# Refining a minibinder against a Paraclostridium phosphoesterase

Target, a Paraclostridium phosphoesterase or one domain of it: MQKEGVNVKIGLISDTHSMIRKEVLNHFEGCDLIIHAGDVGSMEVIEELRKISDVKFIKGNCDKKAEFESIREDILIQFDSIKIYVVHDIKSIEKNLNKIGVDIVIYGHSHKSENYIKDNILYINPGSAGPKRFKLPTTIAILNITKDKDAEINLIEL

Starting binder, 75 residues long: SEEEREFFDVVGLIDLYGGSKDVEKYMQKVEKFVEEGKLTLESVSKLKEKYPNLSEFAKEYVEDVEKEIEERASQ

Here is the predicted structure of the unmutated complex.
């Protein structure tokens, strides 16, 4: 089905653990924004992503080095009339997301790609784009948000 | 064993350097040792004694190795 009025294209990536593949950069070509949901590993990952697009990112539980000291553990992004909340581990959420008006949650930590709706909020984990470990897939995602605020998620296995 | 020594060396690299592209190659070699039954839960215990203060990522990797060994032993 062809989507009309795609308004914004967002690259979703998480759990890179200091690894950035050229393949990721190719897939994110043309994105309006890239969101990294934590466990970045090194700021070099962010620098490489910034060659493609503006990058919003948080630190994850593994991002303990001094270069991450000033980086937040969560962020709220306003994109037109849509609020996107980014946190590494959804189990750490203390806020009432519905009261804040959050529409989409982007997260990581589990290394398991998934998306689902709970309490009218769309939850998206792009999976891990870091080193392949045993038989776990390595993935990223593309989120397309239409003019009508419909969301389309395209999972890409690396 | 030689496989244990290499496992320990790889974990040490992860602890220092994280998950760079070069480290992935060595992780794959360790994974092959697990598949071949050449690393055991005793190997993991020895590693934890040698490296009591690993980085969070290195801890995650060791846990992944441990789980894979346990899963294979239960089959």
């Amino acid at each position: 089905m062809q989507k009309e009025g795609v308004n914004v294209k967002i690259g979703l990536i998480s759990d890179t653990h200091s690894m950035i593949r050229k393949e990721v950069l190719n897939h994110f070509e043309g994105c309006d924004l890239i969101i990294h949901a934590g466990d970045v590993g090194s700021m070099e990952v962010i620098e490489e992503l910034r060659k493609i697009s503006d990058v919003k990112f948080i630190k994850g539980n593994c991002d303990k080095k001094a270069e991450f000291e000033s980086i937040r553990e969560d962020i709220l992004i306003q994109f037109d009339s849509i609020k996107i909340y980014v946190v590494h581990d959804i189990k750490s959420i203390e806020k009432n997301l519905n009261k804040i008006g959050v529409d989409i949650v982007i997260y990581g930590h589990s290394h398991k790609s998934e998306n689902y709706i709970k309490d009218n909020i769309l939850y998206i984990n792009p999976g891990s784009a870091g080193p392949k470990r045993f038989k776990l897939p390595t993935t990223i995602a593309i989120l397309n948000i239409t003019k009508d605020k419909d969301a389309e998620i395209n999972l890409i296995e690396l | 064993s030689e496989e244990e020594r290499e496992f320990f060396d790889v974990v040490g690299l992860i602890d220092l350097y994280g998950g760079s592209k070069d480290v992935e190659k060595y992780m794959q070699k360790v994974e092959k040792f697990v598949e071949e039954g050449k690393l055991t839960l005793e190997s993991v215990s020895k590693l934890k004694e040698k490296y009591p203060n690993l980085s969070e990522f290195a801890k995650e990797y060791v846990e992944d190795v441990e789980k894979e060994i346990e899963e294979r032993a239960s089959q």

The site is made of target loops. They present nonpolar surfaces at M19, C62, P131 and F134, polar groups at H17, N61 and H111, and charges at R21, D39 and R133. The binder meets them with helices 2 and 4 and the loop before helix 2.

Each candidate adds substitutions to the baseline, the best design so far, and is compared with it. All structures and effects on binding come from computation, not experiment.

## G19L

Binder G19 lies in the loop, where its backbone hydrogen-bonds to the backbone of target H17. After G19L, the predicted interface is far less stable.

The complex can no longer be modelled with confidence, so there are no reliable new contacts to inspect. Glycine fits tight spaces and adopts backbone angles that other residues resist, and leucine may forfeit either advantage. The baseline keeps G19.

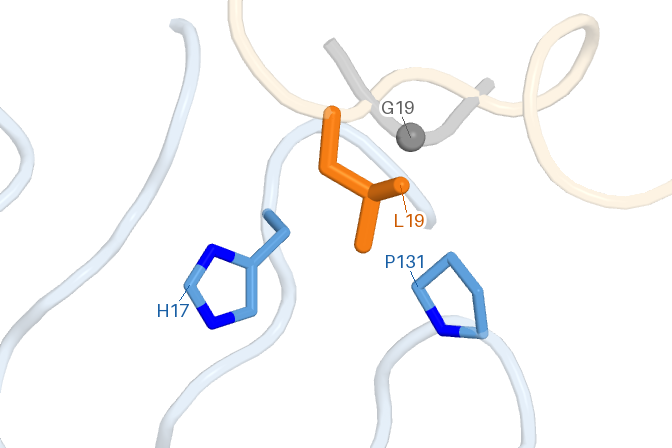
G19L near target H17 and P131, with the old side chain in gray, the new one in orange and target residues in blue. Throughout, dashed lines are the polar contacts of just the one model drawn; only those that persist from model to model count as bonds in the text.

## E60L

Binder E60, on helix 4, hydrogen-bonds to target N61 and forms a salt bridge with target R133, but also sits near the like charge of target D39. With E60L, predicted binding stays about where it was.

Leucine only grazes target H17, H111 and R133. Relief from repulsion may offset the lost polar bonds. The substitution is not kept.

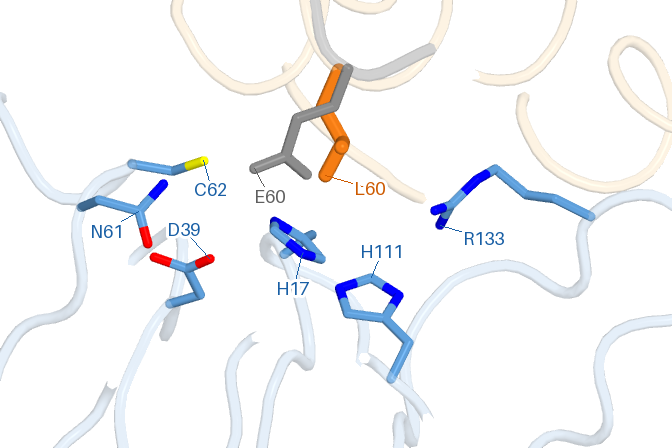
E60L among target H17, D39, N61, C62, H111 and R133.

## E68Y

Binder E68, farther along helix 4, rests against target F134. Incorporating E68Y is expected to leave affinity essentially unaltered.

Tyrosine leans on the same ring and finds no further partner. The nonpolar stem of glutamate apparently serves about as well as an aromatic group here, and E68 stays.

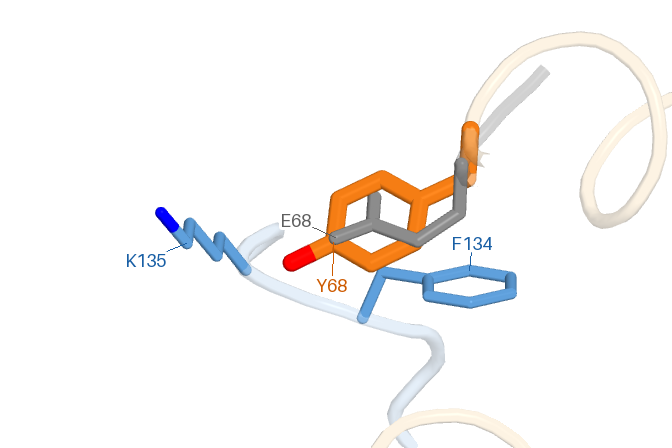
E68Y beside target F134 and K135.

## F57I

Binder F57, on helix 4, lies against target H17 and C62. The computed effect of F57I is a large drop in target engagement.

No trustworthy binding arrangement emerges. Isoleucine is hydrophobic too, but it is shorter and branches next to the backbone, so it probably cannot replace the flat face of a ring. The candidate is discarded.

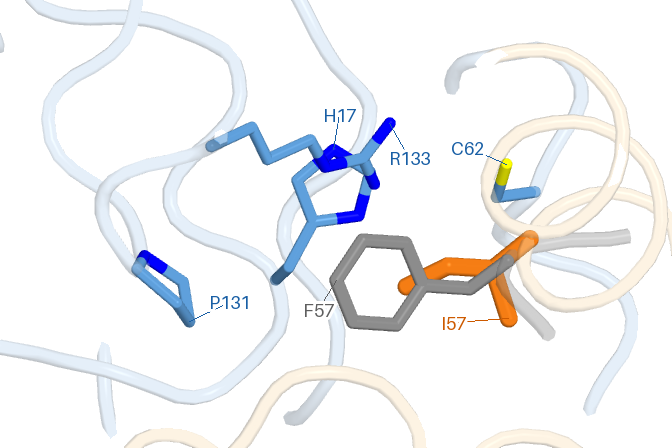
F57I with target H17, C62, P131 and R133.

## E31D+V65T

Binder E31 on helix 2 and V65 on helix 4 both touch target F134. Here E31D+V65T raises predicted binding.

The shorter D31 still contacts F134, now hydrogen-bonds to its backbone, and packs against target R133 in a salt bridge. T65, similar in shape to valine but carrying a hydroxyl, hydrogen-bonds to R133. Binder Y61 also packs against that arginine and gains a backbone hydrogen bond with it. Meanwhile, binder E60 and D64 lose their salt bridges to R133, and E60 loses its bond to target N61.

The arginine thus changes partners, plausibly gaining a snugger setting between the two helices. Neither substitution is tested alone, so the credit belongs to the pair. Both enter the baseline.

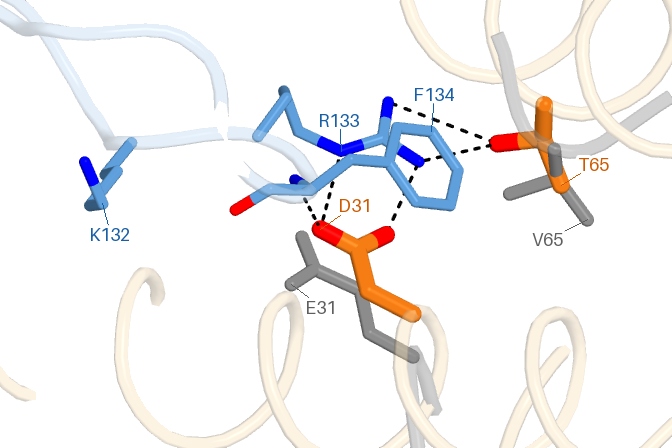
E31D+V65T around target K132, R133 and F134.

## F57Y

In the updated baseline, binder F57 contacts target H17, C62 and P131. F57Y appears favorable to binding in the model.

Tyrosine retains H17 and C62, though not P131. Keeping the ring probably preserves the fit that isoleucine could not supply. The hydroxyl may suit the partly polar surroundings, but no new hydrogen bond appears, and the contacts do not explain the gain. Y57 is carried forward.

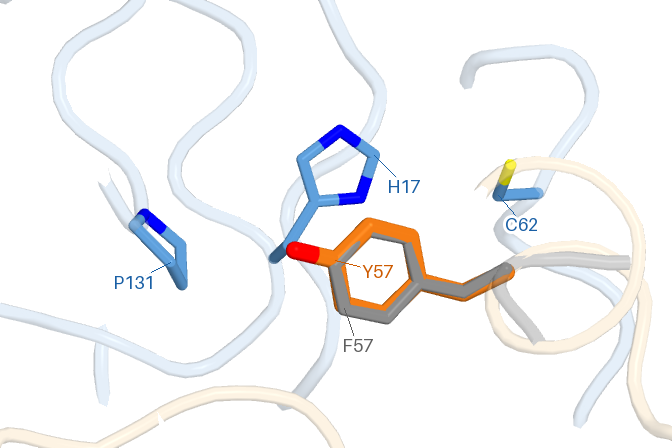
F57Y next to target H17, C62 and P131.

## K21E

Binder K21, on helix 2, makes only glancing contact with target M19. After K21E, the modelled interface is more stable.

Glutamate settles against the methionine, which may account for the improvement. A negative charge could also suit a site containing target R21, although binder E21 forms no salt bridge. It joins the baseline.

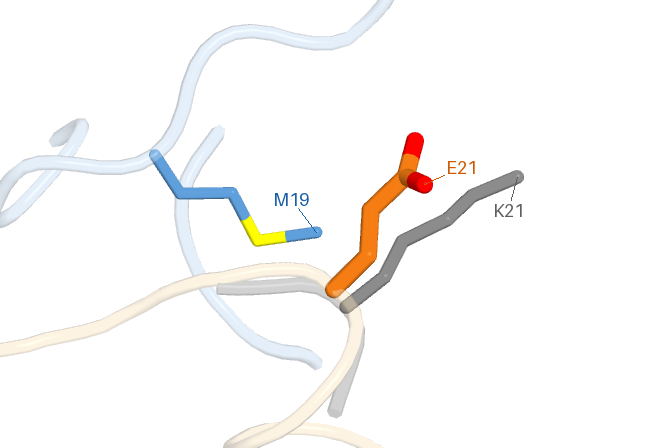
K21E beside target M19.

## G19H

Binder G19 still makes its backbone hydrogen bond with target H17. When it comes to G19H, predicted binding gets much worse.

Histidine touches target P131, but the bond to H17 disappears. Binder E24 also loses its salt bridge with target R21, its packing on P131 and its hydrogen bond to the backbone of target K132. A side chain at position 19 seems to displace the neighboring helix, costing far more than it adds. Glycine stays.

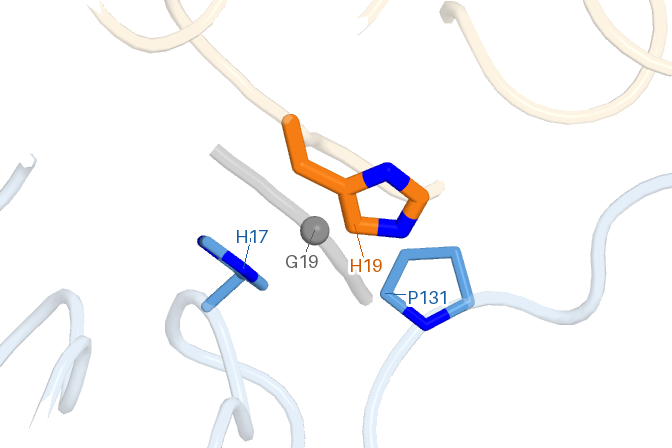
G19H near target H17 and P131.

## N53E+E60Q

Binder N53 sits in a loop with no persistent target contact. Binder E60, still near target D39, now hydrogen-bonds to target H111. Incorporating N53E+E60Q makes little difference to expected affinity.

E53 remains unengaged, while Q60 merely brushes target H17, D39, N61, C62 and H111. Glutamine removes the like charge but loses the hydrogen bond, and these effects may cancel. Neither substitution is retained.

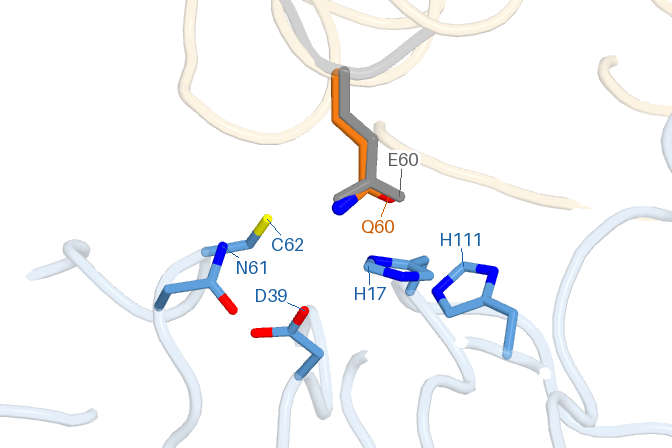
E60Q among target H17, D39, N61, C62 and H111.

## Y17K

Binder Y17, on helix 1, just reaches target S18. With Y17K, computed target engagement is comparable to the baseline.

Lysine makes the same faint contact. Since two very different side chains perform alike, this position probably contributes little. Y17 remains.

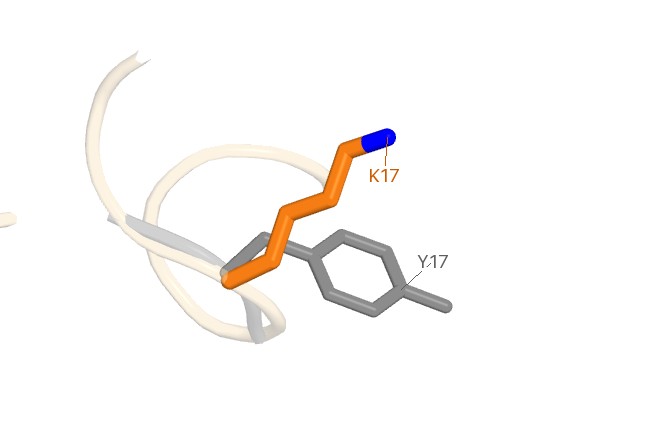
Y17K on the binder, with no target residue close enough to be drawn.

## E42K+E60Q

Binder E42, on helix 3, has no lasting contact with the target, while binder E60 bonds to target H111 near D39. Here E42K+E60Q keeps predicted binding about steady.

K42 finds no partner, and Q60 again touches its surroundings only lightly. The charge reversal is probably too remote to matter. The baseline is unchanged.

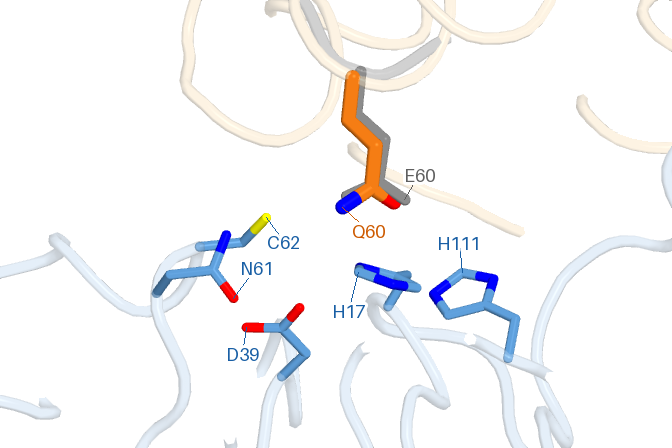
E60Q with target H17, D39, N61, C62 and H111.

## Y57M+D64W

Binder Y57 rests on target H17 and C62, and binder D64, also on helix 4, skims target R133 and F134. In the model, Y57M+D64W is strongly unfavorable to binding.

Methionine keeps H17 but loses C62. Tryptophan spreads across target H111, R133, F134 and L136, and binder D31 gains packing on R133, yet binder Y61 loses its backbone hydrogen bond to that arginine. Added contact evidently does not guarantee a better fit.

Losing the ring at position 57 would agree with the F57I result, but the bulky tryptophan could also disturb the arginine's setting. This candidate cannot separate the two, and both are dropped.

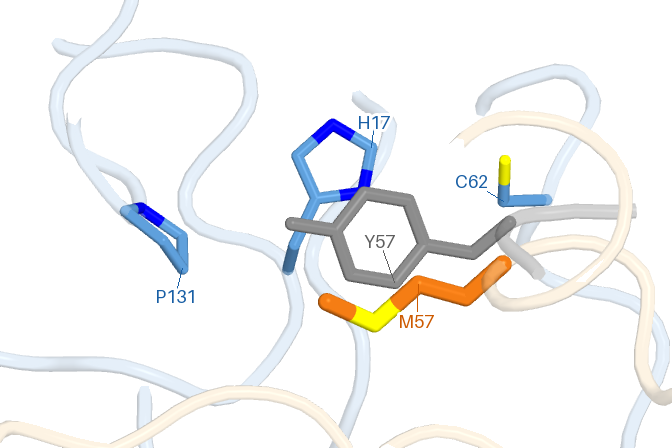
Y57M near target H17, C62 and P131.

## E60Q

This candidate changes only binder E60, with its bond to target H111 and its closeness to target D39. After E60Q, the predicted interface is about as stable as before.

Q60 makes the same light contacts as in the paired candidates, and binder D31 picks up packing on target R133. The result suggests that N53E and E42K were not masking a substantial effect of glutamine. E60 stays.

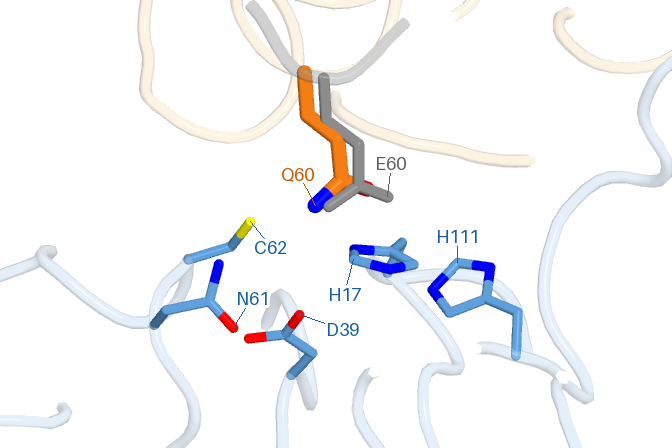
E60Q surrounded by target H17, D39, N61, C62 and H111.

## E49K

Binder E49, on helix 3, does not consistently touch the target. With E49K, computed binding remains roughly where it was.

Lysine does not engage the target either, so the reversed charge probably has nothing close enough to act on. It is not carried forward.

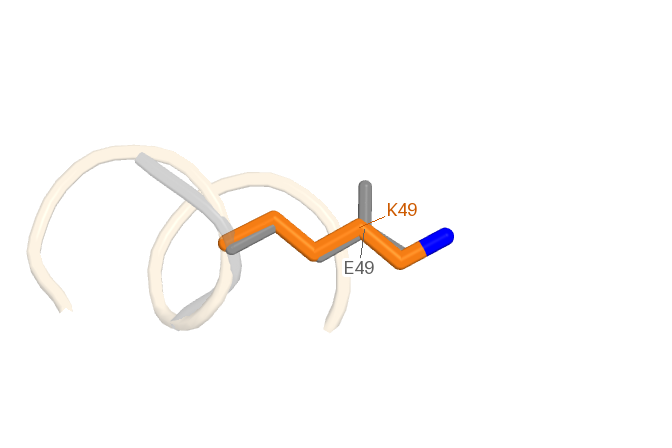
E49K on the binder, with no target residue near enough to show.

## E35P

Binder E35, on helix 2, lightly touches target F134. Incorporating E35P leaves predicted affinity much the same.

Proline gives up that marginal contact. It can disrupt a helix, but here it lies beyond binder D31 and V34, which may spare the part facing the target. This says little about folding stability, and E35 is kept.

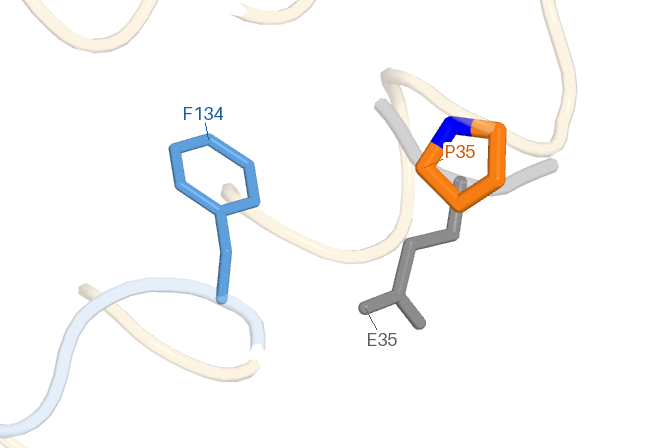
E35P near target F134.

## G19A+E24D

Binder G19 bonds to the backbone of target H17. Binder E24, on helix 2, pairs with target R21, packs on target P131 and hydrogen-bonds to the backbone of target K132. With G19A+E24D, modelled target engagement falls far below the baseline.

A19 touches P131 and D24 touches target M19 and P131, but all those polar bonds are gone. Even a methyl group may be too much at position 19, and aspartate may be too short to reach glutamate's partners. Either or both could be responsible, and neither is kept.

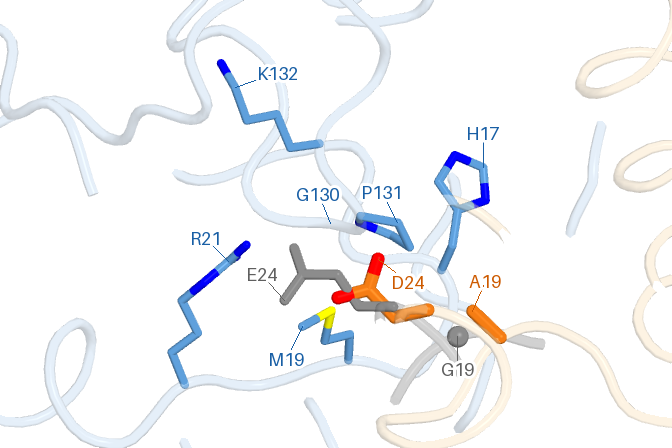
G19A+E24D with target H17, M19, R21, G130, P131 and K132.

## The resulting design

The best design carries K21E+E31D+F57Y+V65T. Its interface is modelled with confidence, and its predicted binding is far better than that of the starting binder.

Its sequence: SEEEREFFDVVGLIDLYGGSEDVEKYMQKVDKFVEEGKLTLESVSKLKEKYPNLSEYAKEYVEDTEKEIEERASQ

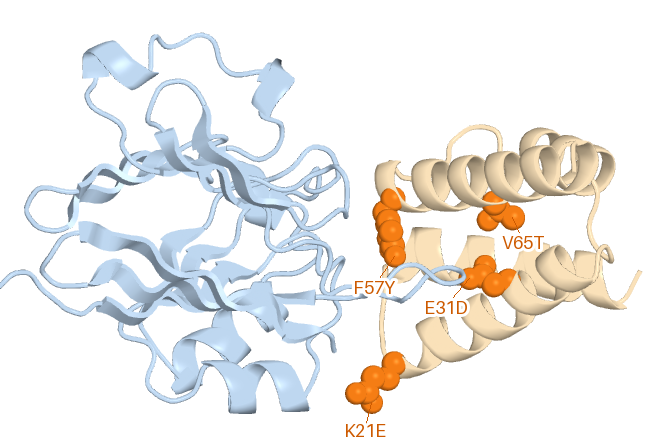
The final complex, with the target in pale blue, the binder in pale orange and side chains that differ from the start as orange spheres.

## What this target wants

The predictions favor glycine at binder position 19, bonded backbone to backbone with target H17. Nearby, they favor glutamate at 21 against target M19, and E24 reaching target R21 and the K132 backbone. Binder position 57 appears to need an aromatic ring over target H17 and C62, preferably tyrosine.

Around target R133 and F134, the favored arrangement combines the short polar side chains of binder D31 and T65 with binder Y61. Binder M27 covers target P131, binder V34 and E68 flank F134, and binder E56 rests on target C62 and K64.

The substitutions tried at binder positions 17, 35, 42, 49, 53, 60 and 68 make little predicted difference. The models argue against adding a side chain at 19 or removing the ring at 57. Shortening E24 and placing tryptophan at 64 also call for caution, though each is seen only alongside another suspect substitution.